# Side-chain substitutions in a nanobody against a GAF domain-containing protein

The target was a GAF domain-containing protein from Bacillaceae, or possibly one domain of it.

Target sequence: MNIDILTNLNLRTSSDFSAIAIVDPIHHQIRWRDAVGSINQRYKGMRKMYGSGIIGAVVRHGRLIVIDESVSDAEEKRLQSPIMLAENLYSAIATTIVVNQEAIGGLLVGSRSKRTYLSEDIEYVLEKAKELGLLIENENKSRN

Starting nanobody (VHH): EVQLVESGGGLVQAGGSLRLSCVASGITLSTYGMAWYRQPPGNERDWVATIILDVTLYADSVKGRFTVSRDNAKNTLYLQMNSLEPEDTATYYCWDQYRNIWGQGTLVTVSS

Backbone model:
């Protein structure tokens, strides 16, 4: 279940919030689907056009984005991210979720304190994004 | 000191193949996100391919024809380009998106 993976992401990276965003191909938008640690549930109403903002860039070209104390423009990037503002996040890791070589969404993990993510934190997030992609692919195949 | 150096560009006829290399020096090749971009003459840089760990993504225009890979022992990123078309003519750049480091580029010219 996606919630178990999100819970483990928070525990293993010492983070407060994790969420999955999914491409909505009908409306050409990206929307947040699942989250653990949300303080206000505002993420449920958030929509972004393709290629827009932090999560749009993640999905469009398969990027990894880290916003933390190691990044000189972290506050500028934070202010351009509605999810970080809504969830009061000061640090985040975002990466793409891929199924069958297609970017189908993004994974965000974040902290409500200023911090620096370690290499092992980043690696764990990347491995879980891969696991989420495989899980979604396997669920689709088992329904056929 | 820290550099990404592309090589392998050149003149090739349509339908041909080239393999581009991007060698990292001064740092270990990033596993967090390497990408290939290209800049056609007189145009902006366009995304070609991304590799994060072992996950790969491609622009629609090159899907099925180009393959990105890396050899960690040689500290090198590759772009295998098959079935080349004149529209593939561009300067090709590798990018370490985590460190925001670009290579100098290597020119690929595809003639009809």
């Amino acid at each position: 279940m996606n919630i178990d993976i999100l819970t483990n992401l928070n525990l293993r990276t010492s983070s407060d919030f994790s969420a999955i965003a999914i491409v909505d191909p009908i409306h050409h938008q990206i929307r947040w689907r699942d989250a653990v640690g949300s303080i206000n549930q505002r993420y449920k109403g958030m929509r972004k056009m393709y290629g827009s903002g932090i999560i749009g860039a993640v999905v469009r070209h398969g990027r990894l984005i880290v916003i933390d104390e190691s990044v000189s423009d972290a506050e500028e990037k934070r202010l351009q991210s509605p999810i970080m503002l809504a969830e009061n996040l000061y640090s985040a890791i975002a990466t793409t979720i891929v199924v069958n070589q297609e970017a189908i969404g993004g994974l965000l993990v974040g902290s409500r304190s200023k911090r620096t993510y370690l290499s092992e934190d980043i690696e764990y997030v990347l491995e879980k994004a891969k696991e989420l992609g495989l899980l979604i692919e396997n669920e689709n195949k088992s329904r056929n | 000191e820290v550099q990404l150096v592309e090589s392998g560009g050149g003149l090739v006829q349509a339908g041909g193949s080239l393999r581009l290399s991007c060698v990292a020096s001064g740092i270990t090749l990033s596993t967090y996100g390497m990408a290939w971009y290209r800049q056609p003459p007189g145009n902006e840089r366009d995304w070609v391919a991304t590799i994060i760990l072992d996950v790969t993504l491609y622009a629609d225009s090159v899907k099925g024809r180009f393959t990105v890979s890396r050899d960690n022992a040689k500290n090198t990123l590759y772009l295998q380009m098959n079935s080349l078309e004149p529209e593939d003519t561009a300067t090709y750049y590798c990018w370490d998106q985590y460190r925001n480091i670009w290579g100098q580029g290597t020119l690929v010219t595809v003639s009809s």

All structures and outcomes were computed from models of the complex, and none was measured. Numbering is sequential along each chain and follows no antibody scheme.

In the starting model, the binder's CDR2 residues I52, L53, V55 and L57 covered a surface running from target L126 and E127 to V98 and A103, and binder D54 formed a salt bridge with target K130. Binder Y32 and Y98 met target I122. Binder W47 and T50 lay against target H61, and binder Q97 against target R63.

## 1. Q97W

With Q97W in CDR3, the design came out far behind the start in the prediction. The glutamine had rested against target loop residue R63, whereas the tryptophan variant could not be placed reliably. A bulky, rigid ring may fit poorly beside this loop.

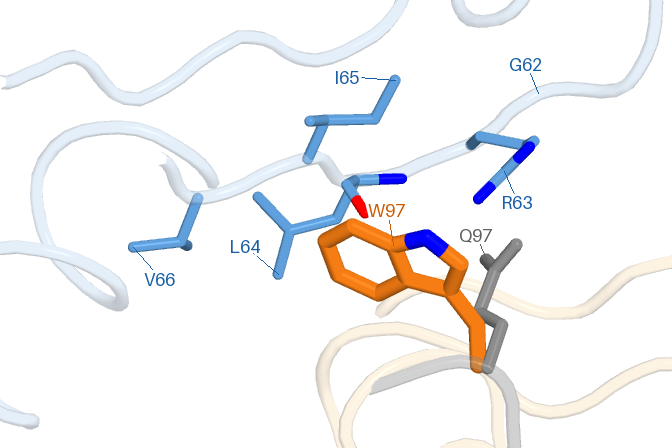
Q97W laid onto the earlier pose near target R63 and L64, with the old side chain gray, the new one orange and target residues blue. Only one of the repeated predictions is pictured each time, with dashes for its possible hydrogen bonds; some don't hold up in repeat predictions, and the text doesn't count them.

## 2. Y32R

Y32R in CDR1 decreased predicted affinity relative to the start. The tyrosine had touched target L64, I122 and E123 and hydrogen-bonded to the S119 backbone. No dependable arrangement emerged for arginine. Although it could in principle pair with target E123, its charge may be a poor exchange for the ring's nonpolar surface.

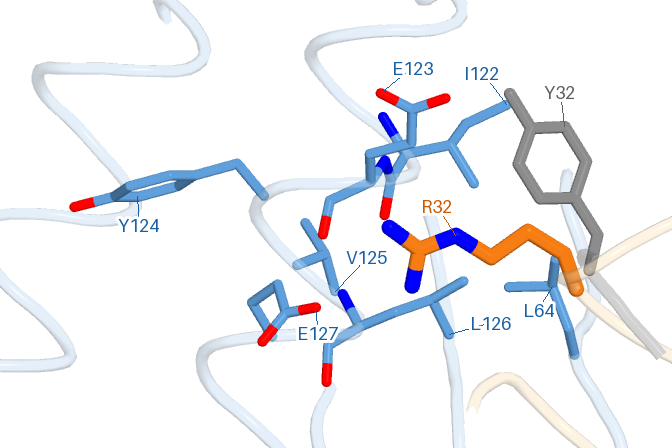
Y32R laid onto the earlier pose, with target L64, I122, E123 and L126.

## 3. L57I

The CDR2 substitution L57I ranked about level with the start and was not kept. Leucine had contacted target V98, Q101, E102 and A103, while isoleucine met G62 and A103. Elsewhere, binder W47 gained a hydrogen bond to the target H61 backbone, and binder W95 reached target R63. These gains may have offset the losses.

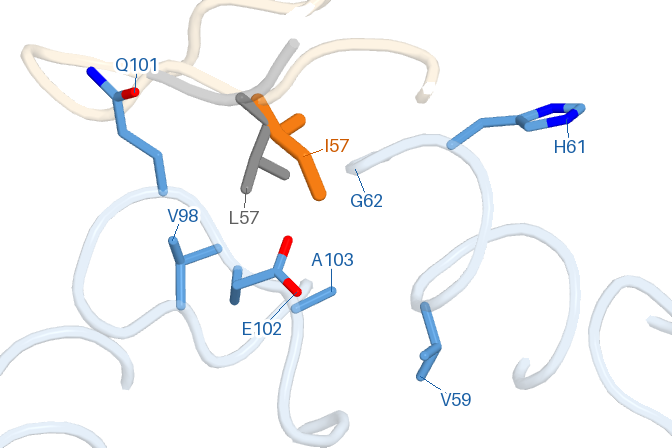
L57I among target G62, V98, Q101, E102 and A103.

## 4. I52S

I52S in CDR2 was expected to give a much weaker binder than the start. Isoleucine had lain against target R63 and L126, and the serine variant's position was uncertain. A small polar side chain probably cannot replace that hydrocarbon contact.

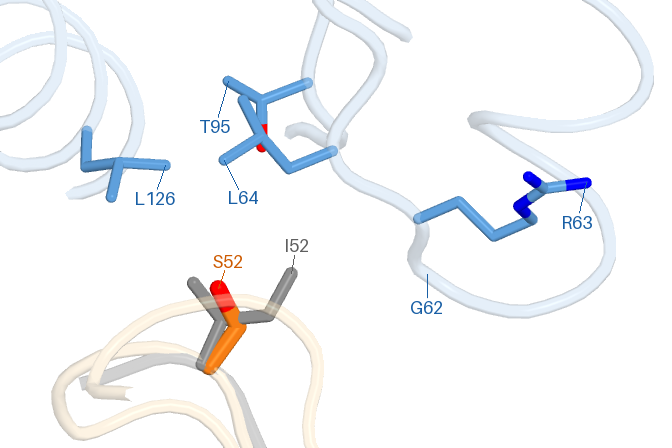
I52S laid onto the earlier pose near target R63, L64 and L126.

## 5. Y98D

The design with Y98D in CDR3 ranked worse than the start. The tyrosine had covered target I122, and the model offered no trustworthy placement with aspartate. A short, charged group is likely a poor partner for this hydrophobic helix residue.

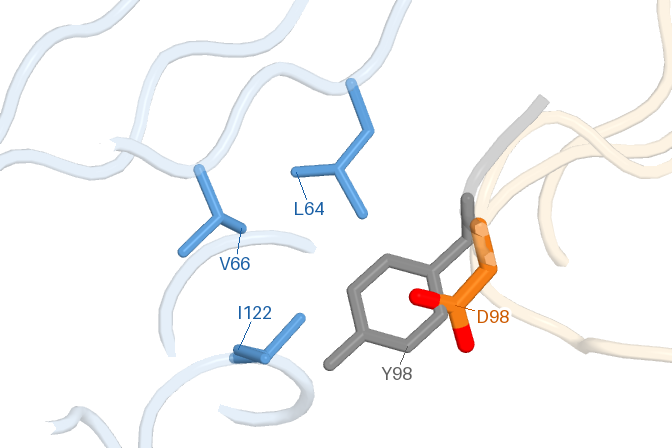
Y98D laid onto the earlier pose beside target L64, V66 and I122.

## 6. Y32T

Y32T in CDR1 sent predicted affinity far below that of the start. The model did not settle on a binding mode. Threonine is probably too short to reach across target L64, I122 and E123 as tyrosine had, and retaining a hydroxyl did not compensate.

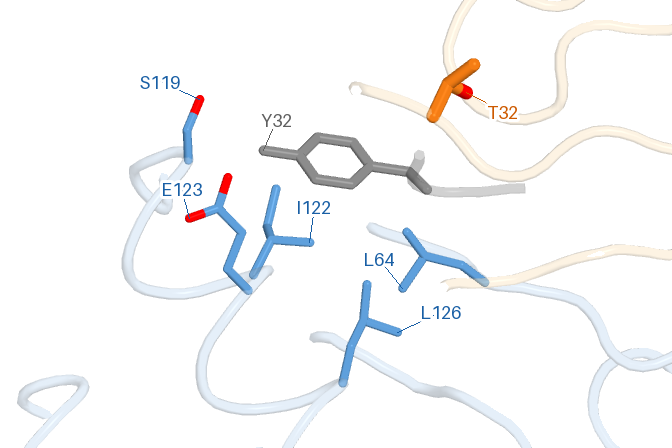
Y32T laid onto the earlier pose, with target L64, S119, I122 and E123.

## 7. Y32L

Y32L in CDR1 increased predicted affinity over the start and was carried forward as the best design so far. Leucine kept target I122 and E123 and added L126, giving up L64 and the hydrogen bond to S119. Its branched hydrocarbon seems to suit this helix face, with more reach than threonine and none of arginine's charge.

Shifts elsewhere may have contributed. Binder W47 gained a hydrogen bond to the target H61 backbone, and binder T56 one to target Q101. Target R63 gained contact with binder W95 and lost it with binder I52.

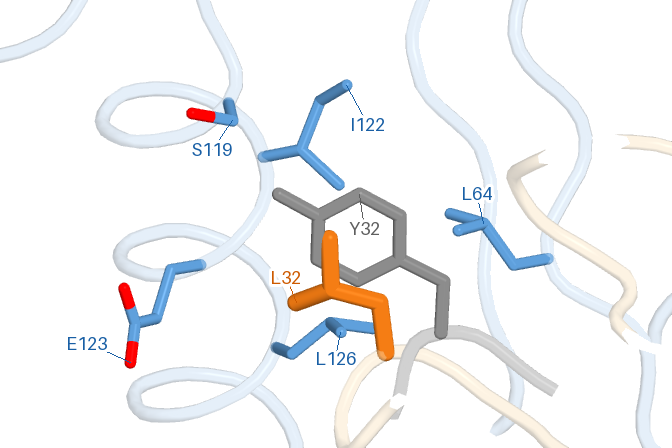
Y32L with target L64, S119, I122, E123 and L126.

## 8. D54G

Adding D54G in CDR2 put the design far behind the Y32L design in the prediction. The aspartate had formed a salt bridge with target K130, and no reliable complex emerged with glycine. Losing the charge is a plausible cause, though glycine may also loosen the loop.

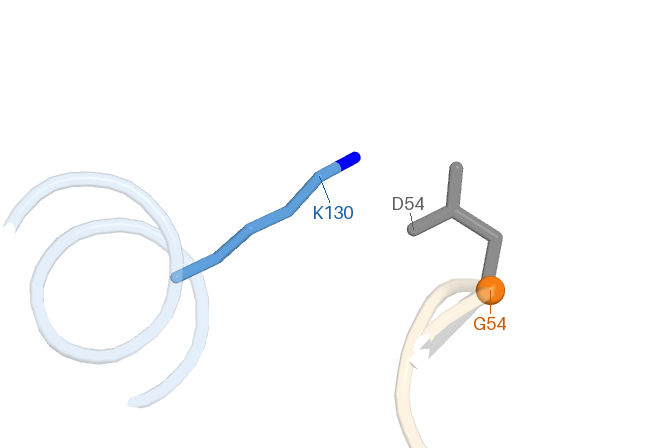
D54G laid onto the earlier pose beside target K130.

## 9. V55F

V55F in CDR2 ranked worse than the best design so far. Valine had touched target V98 and K130, but phenylalanine kept only V98. Binder L53 also lost target E127, binder L57 lost target A103, and binder T56 lost its hydrogen bond to target Q101. The larger ring may have displaced the surrounding loop.

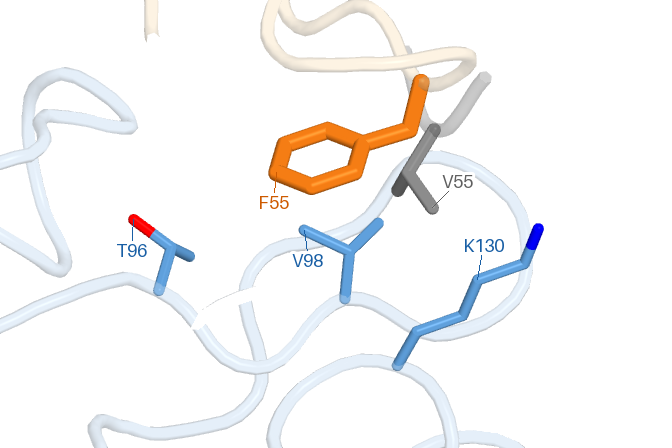
V55F near target T96, V98 and K130.

## 10. L57Q

L57Q in CDR2 left predicted affinity essentially unchanged, so the Y32L design stayed in place. Leucine's contacts with target V98, Q101, E102 and A103 gave way to a hydrogen bond from glutamine to the target V59 backbone. Together with L57I, this suggested a tolerant position where different contacts serve about equally well.

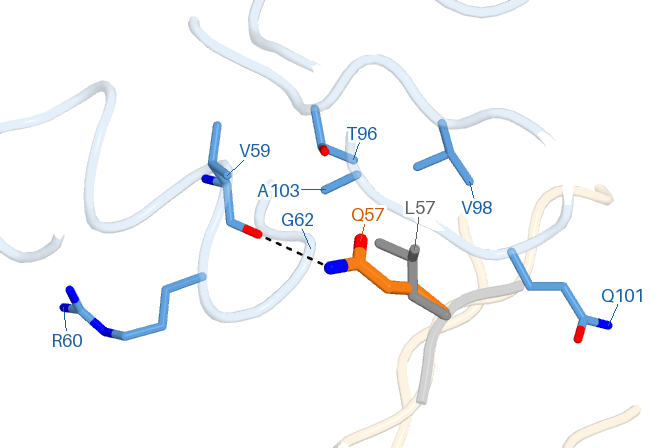
L57Q with target V59, V98, Q101 and A103.

## 11. V55D

With V55D in CDR2, the design was expected to be a weaker binder than the best so far. Aspartate still touched target V98 and replaced valine's packing against target K130 with a salt bridge. That pairing may not repay the cost of stripping water from a carboxylate beside a nonpolar residue. Both substitutions here pointed toward a small hydrophobic side chain.

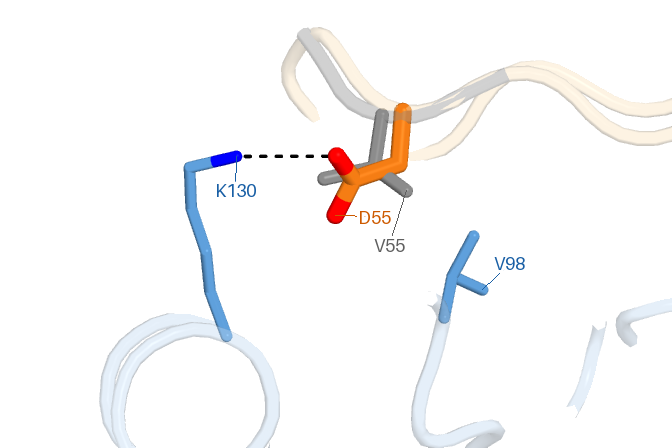
V55D with target V98 and K130.

## 12. D54I

Predicted affinity decreased sharply when D54I was made in CDR2 of the Y32L design. Isoleucine cannot form the salt bridge to target K130, and the variant's placement was unresolved. Like glycine, a bulky side chain ranked poorly, which suggested that filling the space is not enough.

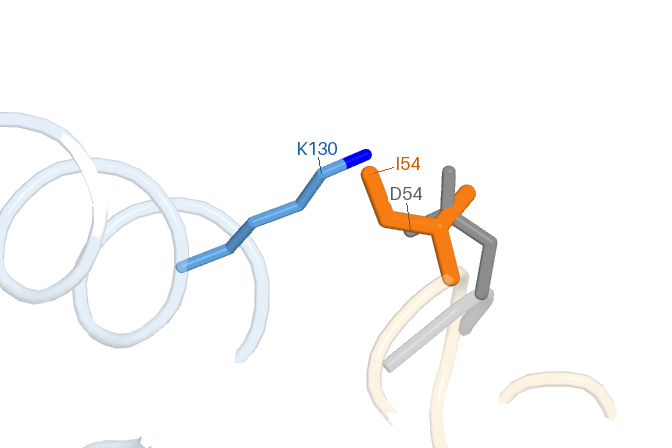
D54I laid onto the earlier pose next to target K130.

## 13. Y98D

Y98D in CDR3, now made on the Y32L design, ranked far worse than that parent. The ring that had met target I122 was removed, and again no convincing arrangement was found. Setbacks in both backgrounds supported a preference for nonpolar cover over this part of the helix.

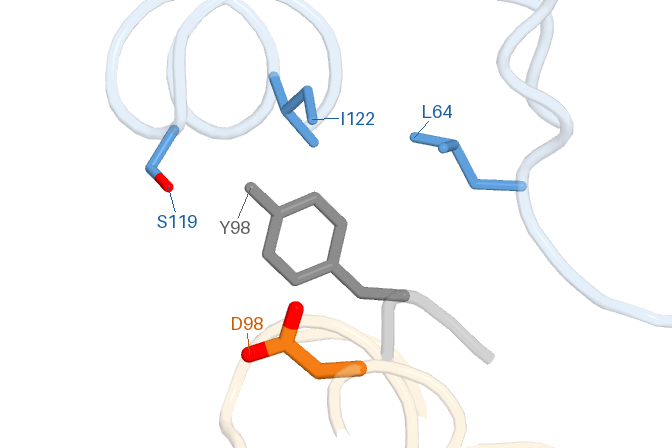
Y98D near target L64, S119 and I122.

## 14. D54N

The design carrying D54N in CDR2 came out far behind the best so far in the prediction. Asparagine nearly matches aspartate in size and shape, yet the model could not position this variant with confidence. Of the substitutions here, this one most directly implicated the negative charge facing target K130.

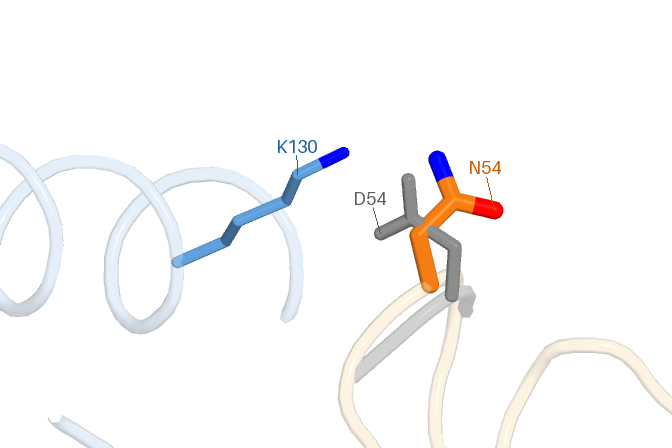
D54N laid onto the earlier pose, with target K130.

## 15. L53F

L53F in CDR2 was expected to make a far weaker binder than the Y32L design. Leucine had leaned on target helix residues L126 and E127, while phenylalanine's contacts could not be established. Both are hydrophobic, so the ring's size or flat shape was the likelier difficulty.

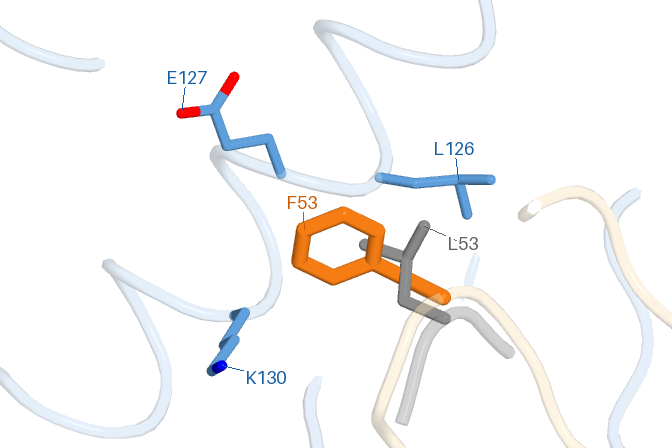
L53F beside target L126, E127 and K130.

## 16. L32E

L32E in CDR1 caused a large decrease in predicted affinity from the best design so far. Leucine had sat against target I122, E123 and L126, and the glutamate variant had no well-defined position. A carboxylate would probably suit the nonpolar residues poorly and be repelled by target E123.

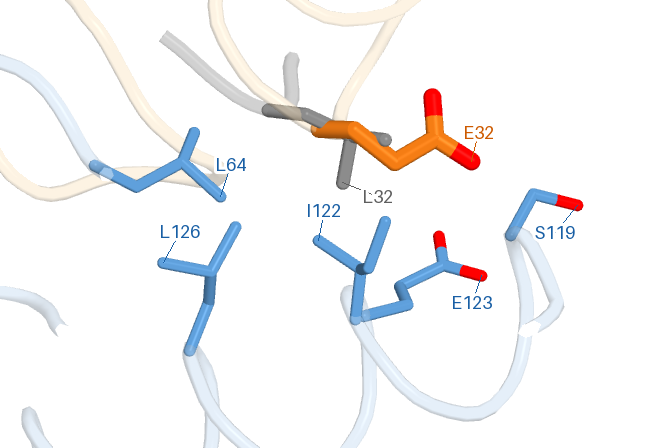
L32E with target I122, E123 and L126.

## 17. I52L

I52L in CDR2 came out ahead of the Y32L design in the prediction, making Y32L/I52L the best design so far. In the parent, isoleucine had contacted only target L126. Leucine lightly grazed target G62, L64, T95, T96 and L126, while binder L57 gained target G62 and lost A103. Moving the side chain's branch point may have let the loop settle better, but such faint contacts do not clearly explain the gain.

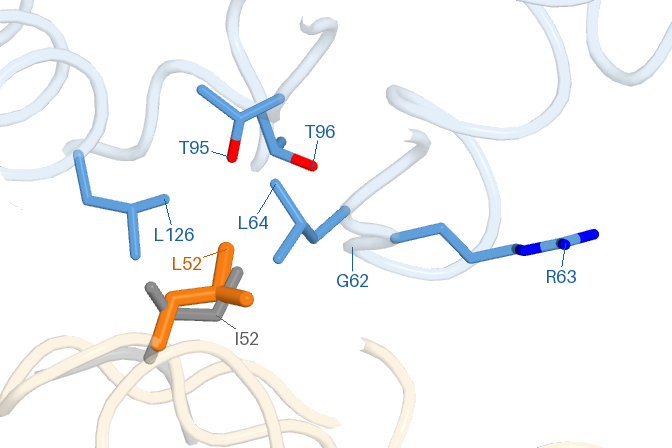
I52L among target G62, L64, T95, T96 and L126.

## 18. Q97P

Q97P in CDR3 ranked far worse than Y32L/I52L. In that parent, the glutamine had hydrogen-bonded to the target L64 backbone, and the proline variant yielded no credible complex. Proline has neither a side-chain amide nor a backbone NH, and it constrains the loop. Taken with Q97W, this suggested a need for a flexible polar residue.

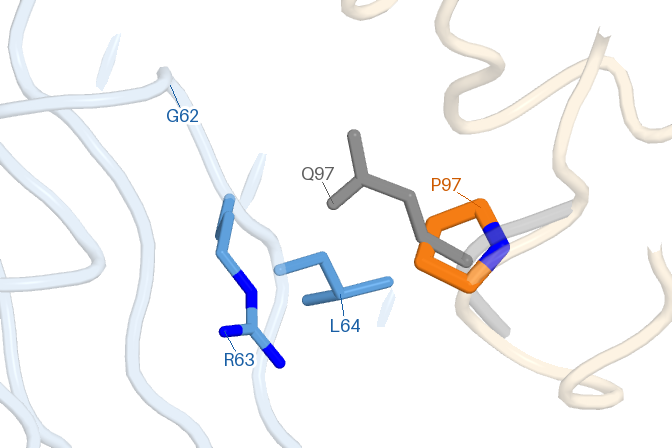
Q97P laid onto the earlier pose near target G62, R63 and L64.

## The final design

The best design overall was Y32L/I52L, which ranked far better than the start. Its interface was predicted with moderate confidence.

Final sequence: EVQLVESGGGLVQAGGSLRLSCVASGITLSTLGMAWYRQPPGNERDWVATILLDVTLYADSVKGRFTVSRDNAKNTLYLQMNSLEPEDTATYYCWDQYRNIWGQGTLVTVSS

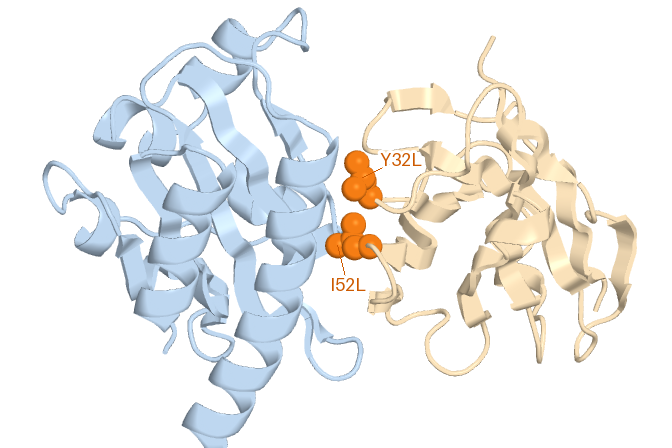
The whole final complex, with the target pale blue, the binder pale orange and the Y32L and I52L side chains as orange spheres.

## What this target wants from a binder

Along the target helix bearing I122 and L126, the predictions favored closely fitted hydrophobic side chains: leucine at binder positions 32, 52 and 53, and tyrosine at 98. They disfavored charged or short polar residues at 32, serine at 52, phenylalanine at 53 and aspartate at 98.

Opposite target K130, they strongly favored aspartate at binder position 54, where every neutral replacement tried fell far behind. Beside it, binder V55 suited target V98 better than an aromatic ring or another acid did.

Around target H61 to L64, the final model had binder W47, T50 and Q97 hydrogen-bonding to the target backbone and binder W95 against target R63. Only Q97 was varied among these, and glutamine was strongly preferred to tryptophan or proline. Binder T56 and Y58 met target Q101, and binder K63 formed a salt bridge with target E102, but their importance was untested. Binder position 57 accepted isoleucine or glutamine with little change.

Overall, the predictions favored nonpolar cover on the helix, a negative charge at target K130 and a flexible polar partner for the target L64 backbone, without added aromatic bulk at binder positions 53, 55 or 97.